# Designing a minibinder for the UPF0386 protein Bind_1628

The target is the UPF0386 protein Bind_1628 from Beijerinckia indica subsp. indica.

Target sequence: MNISRSEQRVLHVLAQGGYVRHQRADNGRILDVLCFTRDGHVLADCTLEVFVKLRRKRLIESKASSPYRISDKGRRSVRAQLDNR

Starting binder: NSSSKYKVYFEPINFKSEEEFKEFIEKIVEELKSKGYKVEYLPDKSPIITGEDAFKFLLELVIFYRKNGIPFSFYFELIQ

Backbone model:
């Protein structure tokens, strides 16, 4: 699975307790996203394109109205990178 | 609470000089003012921004960072 540098930075932030908030248009389409660290920093690298790719790869997930968080698959992806050093 | 104050911590990693960083801060402050945000300054010249929608405010900053080629994060603090 190919994960870009921006995708990797977002996943690492989410693995430490971060989350991705979103705003939807009237038709329900996601317009914009913001990636927050646990401590309230905002990661500029989390574009909508990065978010869509992470969601498509099922590395992040949302449960009923909640912000997106790292999935079990996402956590394993982060650990595999650290082990592959 | 429909209105909050934000202190944003700008990190000048990619700037060549203190003057260039200062100009960047001035540009972002002028952009925020043009969009209707109120901006005040602390004695140390740090900007404090007042807004009603924290998500929209942070998105404006992210967009400004991207337009200027700044890939790094910033952080902010709600002032109580």
């Amino acid at each position: 699975m190919n994960i870009s540098r921006s995708e990797q930075r977002v996943l690492h932030v989410l693995a430490q307790g971060g989350y991705v908030r979103h705003q939807r248009a009237d038709n329900g389409r996601i317009l914009d996203v913001l990636c927050f660290t646990r401590d309230g920093h905002v990661l500029a690298d989390c574009t909508l394109e990065v978010f869509v790719k992470l969601r498509r790869k099922r590395l992040i997930e949302s449960k009923a109205s909640s912000p997106y968080r790292i999935s079990d698959k996402g956590r394993r992806s982060v650990r595999a990178q650290l082990d592959n050093r | 609470n429909s209105s909050s104050k934000y202190k944003v911590y700008f990190e000048p990693i990619n700037f060549k000089s203190e003057e260039e960083f200062k100009e960047f801060i001035e540009k972002i402050v002028e952009e925020l003012k043009s969009k209707g945000y109120k901006v005040e300054y602390l004695p140390d010249k740090s900007p404090i921004i007042t807004g009603e929608d924290a998500f929209k405010f942070l998105l404006e900053l992210v967009i400004f960072y991207r337009k200027n080629g700044i890939p790094f994060s910033f952080y902010f603090e709600l002032i109580q």

Every structure and every effect on binding described here is a computed prediction, not a measurement.

## Trial 1

Problem: The binder's loop residue Phe72 only grazes the target's Ala44. What happens to binding with lysine in place of Phe72?

Solution: It is predicted to go down, so the starting design remains the incumbent. The variant has no reliable placement on the target. Since the ring makes so little contact, it may matter more for supporting the binder's own loop.

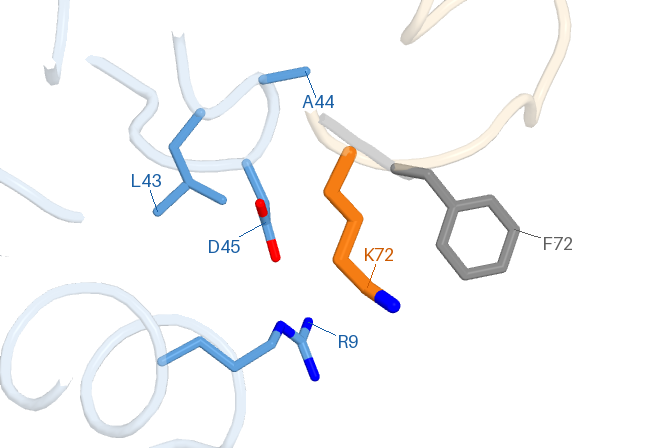
Lysine (orange) in place of the binder's Phe72 (gray), with target residues Arg9, Leu43, Ala44 and Asp45 in blue. Here and below, any dashes link polar atoms that lie close in one sampled model; the text counts only contacts that most of the models share.

## Trial 2

Problem: The binder's loop residue Pro71 brushes target Ala44 and Asp45, while its Tyr75, on strand 4, rests against target His41. Do tyrosine in place of Pro71 and lysine in place of Tyr75 improve or worsen binding?

Solution: They worsen predicted binding, and neither is kept. The modelled complex is too uncertain to show new contacts, and this trial cannot divide the blame.

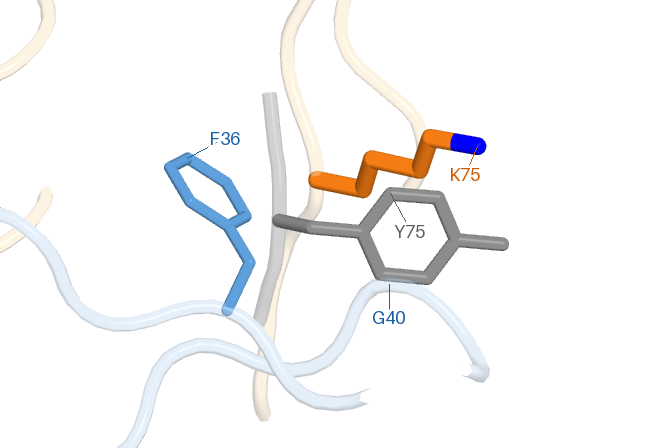
Lysine in place of Tyr75, with target Phe36 and Gly40 and the old binder overlaid on the new pose.

## Trial 3

Problem: On the binder's helix 2, Phe55 lies against target Arg21, His22, Gln23, Asp32, Val33 and Leu34. The binder's Leu59 also meets target Asp32. Is binding preserved with histidine in place of Phe55 and glycine in place of Leu59?

Solution: No, it is predicted to fall, and the incumbent stays. No dependable arrangement emerges. Histidine is smaller and more polar than phenylalanine, while glycine removes a side chain and tends to loosen helices, so either could be responsible.

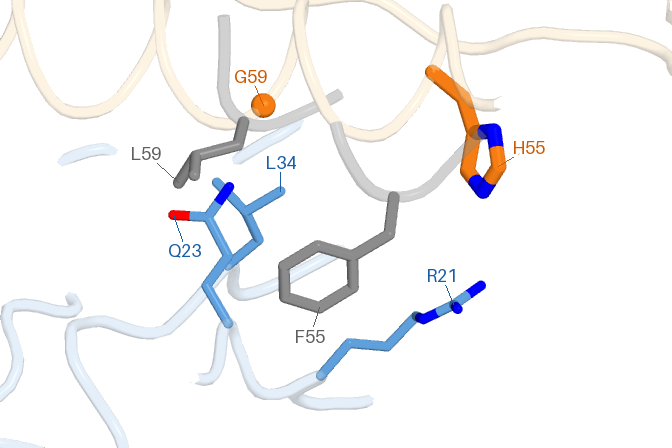
Histidine and glycine in place of Phe55 and Leu59, with target Arg21, Gln23 and Leu34 and the old binder overlaid on the new pose.

## Trial 4

Problem: Phe74, on the binder's strand 4, sits against target Val42, and their backbones share a hydrogen bond. With tyrosine in place of Phe74, how does the variant compare with the incumbent?

Solution: It is expected to bind more weakly and is dropped. Its position on the target is uncertain. Tyrosine adds only a hydroxyl, which suggests that this nonpolar spot lacks either room or a partner for that group.

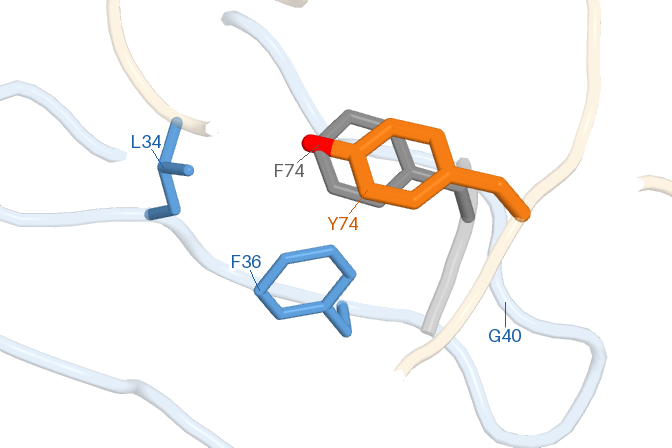
Tyrosine in place of Phe74, with target Leu34, Phe36 and Gly40 and the old binder overlaid on the new pose.

## Trial 5

Problem: The binder's Arg66, on helix 2, hydrogen-bonds to the target backbone at Ala44 and Cys46 and leans on target Thr47. Its Phe74 pairs with target Val42. Gain, loss or no change from threonine in place of Arg66 and serine in place of Phe74?

Solution: A predicted loss, so both are discarded. The new contacts cannot be trusted. Threonine is probably too short to reproduce arginine's hydrogen bonds, and serine offers little nonpolar surface, but their effects are not separated.

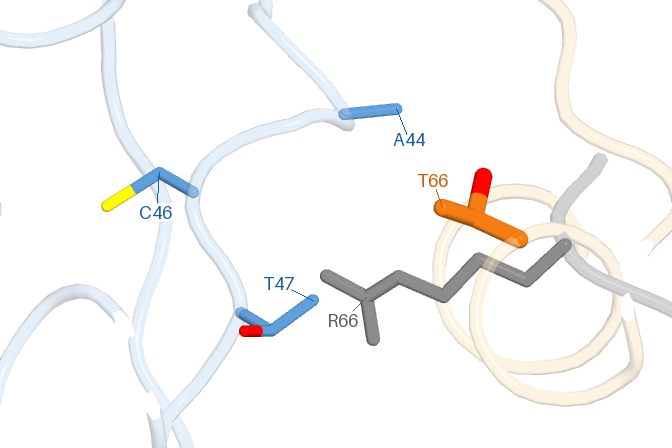
Threonine in place of Arg66, with target Ala44, Cys46 and Thr47.

## Trial 6

Problem: In the binder's loop, Pro71 skims target Ala44 and Asp45, and Ser73 skims target Val42 and Leu43. Its Tyr75 contacts target His41. What happens to binding with tyrosine in place of Pro71, proline in place of Ser73 and lysine in place of Tyr75?

Solution: Computed binding goes down, and the incumbent stands. With no settled complex to inspect, contacts cannot explain the result.

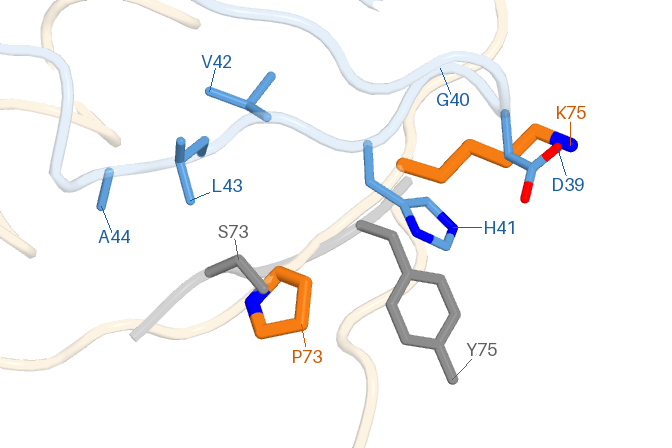
Lysine in place of Tyr75 and proline in place of Ser73, with target residues Asp39 through Ala44.

## Trial 7

Problem: The binder's Pro71 makes only glancing contact with target Ala44 and Asp45. Does tyrosine in place of Pro71, on its own, improve or worsen binding?

Solution: It worsens modelled binding and is set aside. The binder finds no convincing seat on the target. Proline restricts the backbone, and this version of the loop may depend on that stiffness.

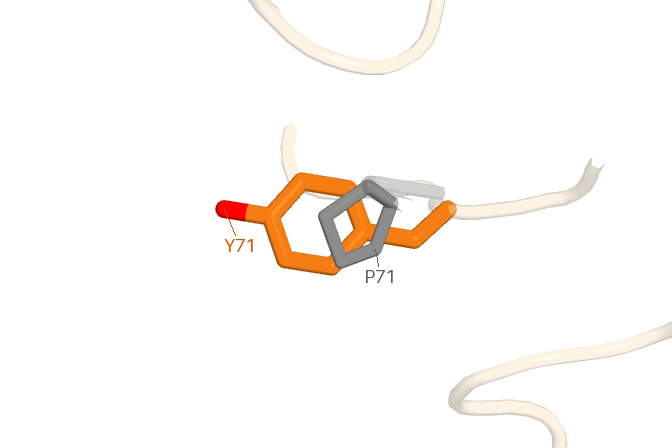
Tyrosine in place of Pro71, with the old binder overlaid on the new pose and no target residue near enough to draw.

## Trial 8

Problem: The binder's Ser73 lightly touches target Val42 and Leu43, and its Tyr75 rests on target His41. Its Phe76, on strand 4, grazes target Phe36, Gly40 and Val42. Is binding preserved with proline in place of Ser73, lysine in place of Tyr75 and tyrosine in place of Phe76?

Solution: Preserved and improved, according to the prediction, and this variant becomes the incumbent. Pro73 nestles against target His41 and Leu43, Lys75 maintains the contact with His41, and Tyr76 settles onto target Val42. Proline may steady the approach to strand 4 while adding nonpolar contact, though no replacement earns individual credit here.

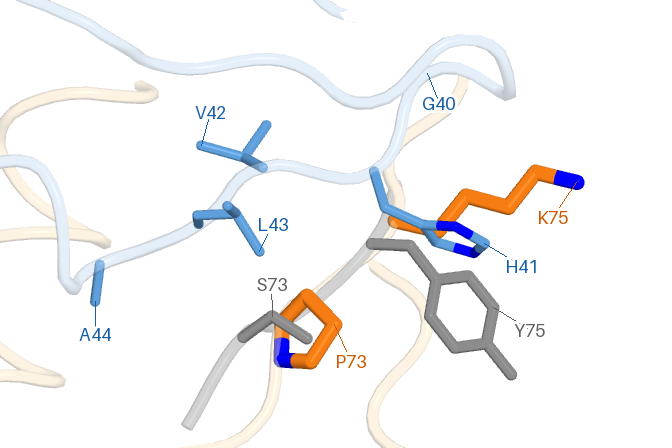
Lysine in place of Tyr75 and proline in place of Ser73, with target residues Gly40 through Ala44.

## Trial 9

Problem: The binder's loop residues Glu11 and Asn14 have no consistent contact with the target. With tyrosine in place of Glu11 and alanine in place of Asn14, how does binding compare with the incumbent's?

Solution: It is predicted to be tighter, and both replacements carry forward. Tyr11 lies against target His41 and hydrogen-bonds to it, while the binder's Tyr76 gains contact with target Phe36. Ala14 still makes no lasting contact. Tyr11 is the likelier contributor, since its ring and hydroxyl both suit histidine, but it is not tested alone.

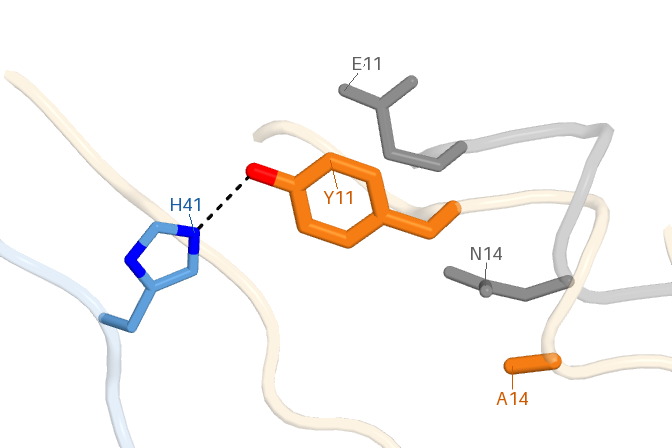
Tyrosine in place of Glu11 and alanine in place of Asn14, with target His41.

## Trial 10

Problem: Val62, on the binder's helix 2, fits against target Leu34 and Ala44. Gain, loss or no change from phenylalanine in place of Val62?

Solution: A large predicted loss, so valine stays. No credible bound arrangement appears. Both side chains are nonpolar, which points to size: the ring probably overfills the space and holds the helix off the target.

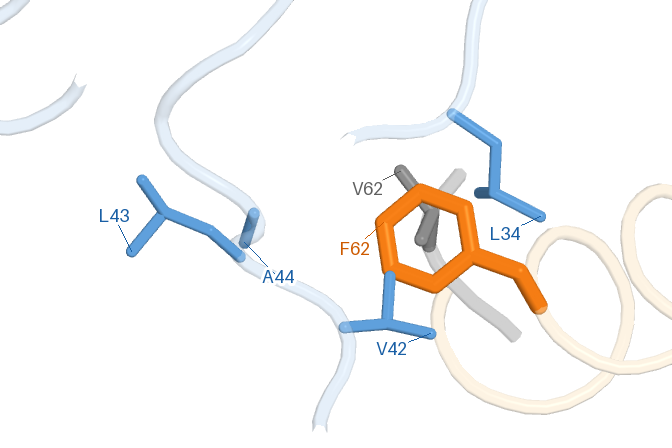
Phenylalanine in place of Val62, with target Leu34, Val42, Leu43 and Ala44.

## Trial 11

Problem: The binder's Tyr76 now contacts target Phe36 and Val42 and shares a backbone hydrogen bond with target Gly40. What happens to binding with the original phenylalanine in place of Tyr76?

Solution: It is expected to go down, so tyrosine is retained. Phe76 keeps all those interactions and also presses against target Gly40, so the contacts do not explain the loss. The comparison does isolate the hydroxyl as favorable in this design.

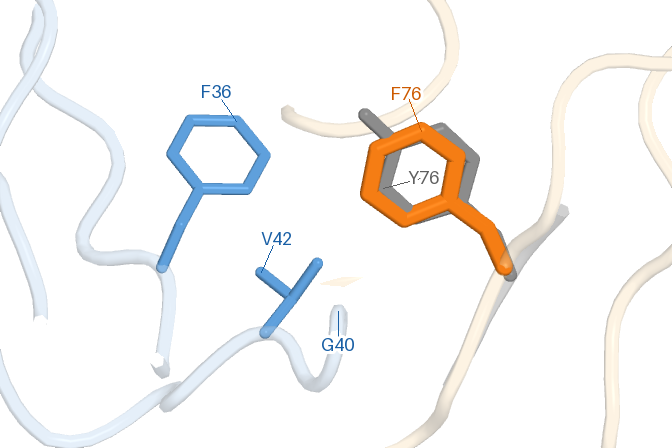
Phenylalanine in place of Tyr76, with target Phe36, Gly40 and Val42.

## Trial 12

Problem: In the incumbent, the loop residue Pro71 makes no sustained contact with the target. Does tyrosine in place of Pro71 improve or worsen binding?

Solution: It improves predicted binding and joins the incumbent. Tyr71 reaches target Asp45 and rests against it. The same replacement loses in trial 7, so its value depends on the rest of the binder. Perhaps Pro73 now stiffens the loop, but that cannot be the whole story, because the losing variant in trial 6 also has Pro73 and Lys75. Some contribution from the binder's Tyr76, Tyr11 or Ala14 seems necessary.

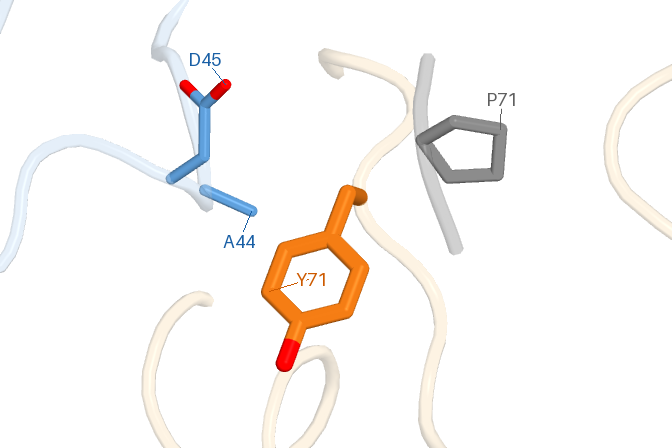
Tyrosine in place of Pro71, with target Ala44 and Asp45.

## Trial 13

Problem: Ala54 and Ile63, on the binder's helix 2, have no regular target partners. Is binding preserved with leucine in place of Ala54 and lysine in place of Ile63?

Solution: Yes, computed binding is essentially preserved, but the incumbent stays. Leu54 finds no partner, Lys63 just brushes target Asp32, and the binder's Tyr76 loses its contact with target Phe36. Both replaced positions probably lie at the margin of the interface, where even an opposite charge near the aspartate may add little.

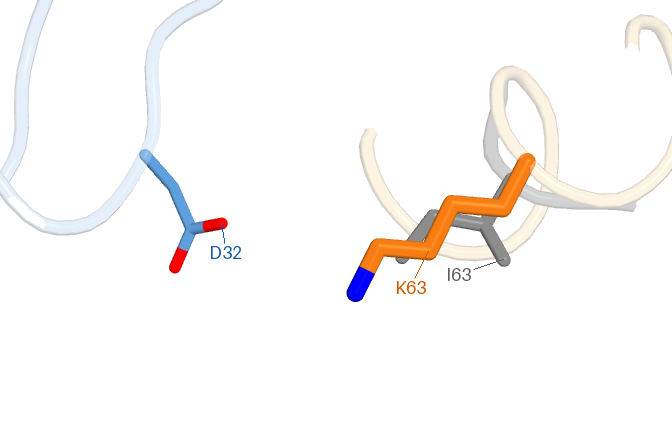
Lysine in place of Ile63, with target Asp32.

## Trial 14

Problem: The binder's Arg66 hydrogen-bonds to the backbone of target Ala44 and Cys46 and touches target Thr47, while its Lys75 lies along target His41. With aspartate in place of Arg66 and serine in place of Lys75, how does the variant compare with the incumbent?

Solution: It is predicted to bind far more weakly, and neither replacement is kept. Its placement is unresolved. Short, negative aspartate cannot donate hydrogen bonds to backbone carbonyls as arginine can, and serine may fall short of the histidine. Trial 5 also removes Arg66 and loses, although neither trial isolates it.

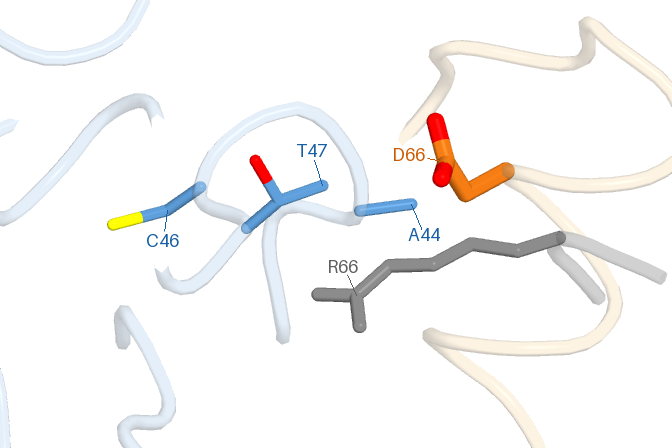
Aspartate in place of Arg66, with target Ala44, Cys46 and Thr47.

## The final design

The best design is the incumbent from trial 12, carrying Tyr11, Ala14, Tyr71, Pro73, Lys75 and Tyr76. Its predicted binding is far better than the starting design's, and its interface is modelled with moderate confidence.

Final binder: NSSSKYKVYFYPIAFKSEEEFKEFIEKIVEELKSKGYKVEYLPDKSPIITGEDAFKFLLELVIFYRKNGIYFPFKYELIQ

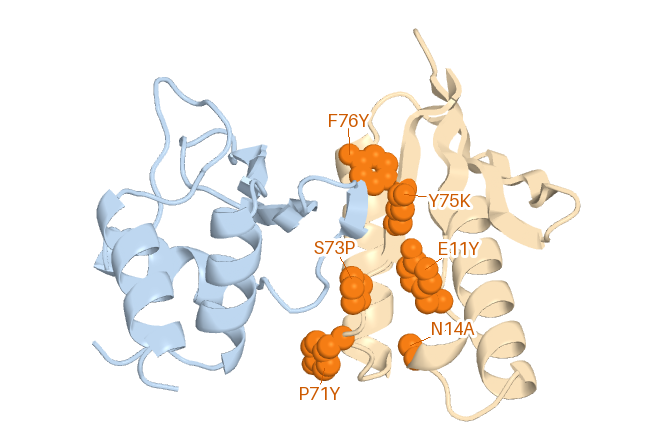
The whole final complex, with the target pale blue, the binder pale orange and side chains that differ from the start as orange spheres.

## What this target wants

The predictions favor a helix and a strand working together. On the binder's helix 2, they favor aromatic Phe55 spanning the target's strands around Arg21 and Leu34, supported by nonpolar Leu58 and Leu59. Compact Val62 and aromatic Tyr65 meet target Ala44, and Arg66 supplies a long hydrogen-bond donor for the target backbone.

On the binder's strand 4, Phe74 and Tyr76 make backbone hydrogen bonds with target Val42 and Gly40, respectively. A ring hydroxyl is disfavored at 74 but favored at 76. The binder's Tyr11, Pro73 and Lys75 surround target His41, though their separate contributions are unknown, and its Tyr71 helps only once the other retained replacements are present.

The predictions argue against a bulky ring at binder position 62 and lysine at 72. Less directly, since those replacements come in pairs, they also discourage smaller or more polar residues at 55, 59 and 74, and short or acidic ones at 66.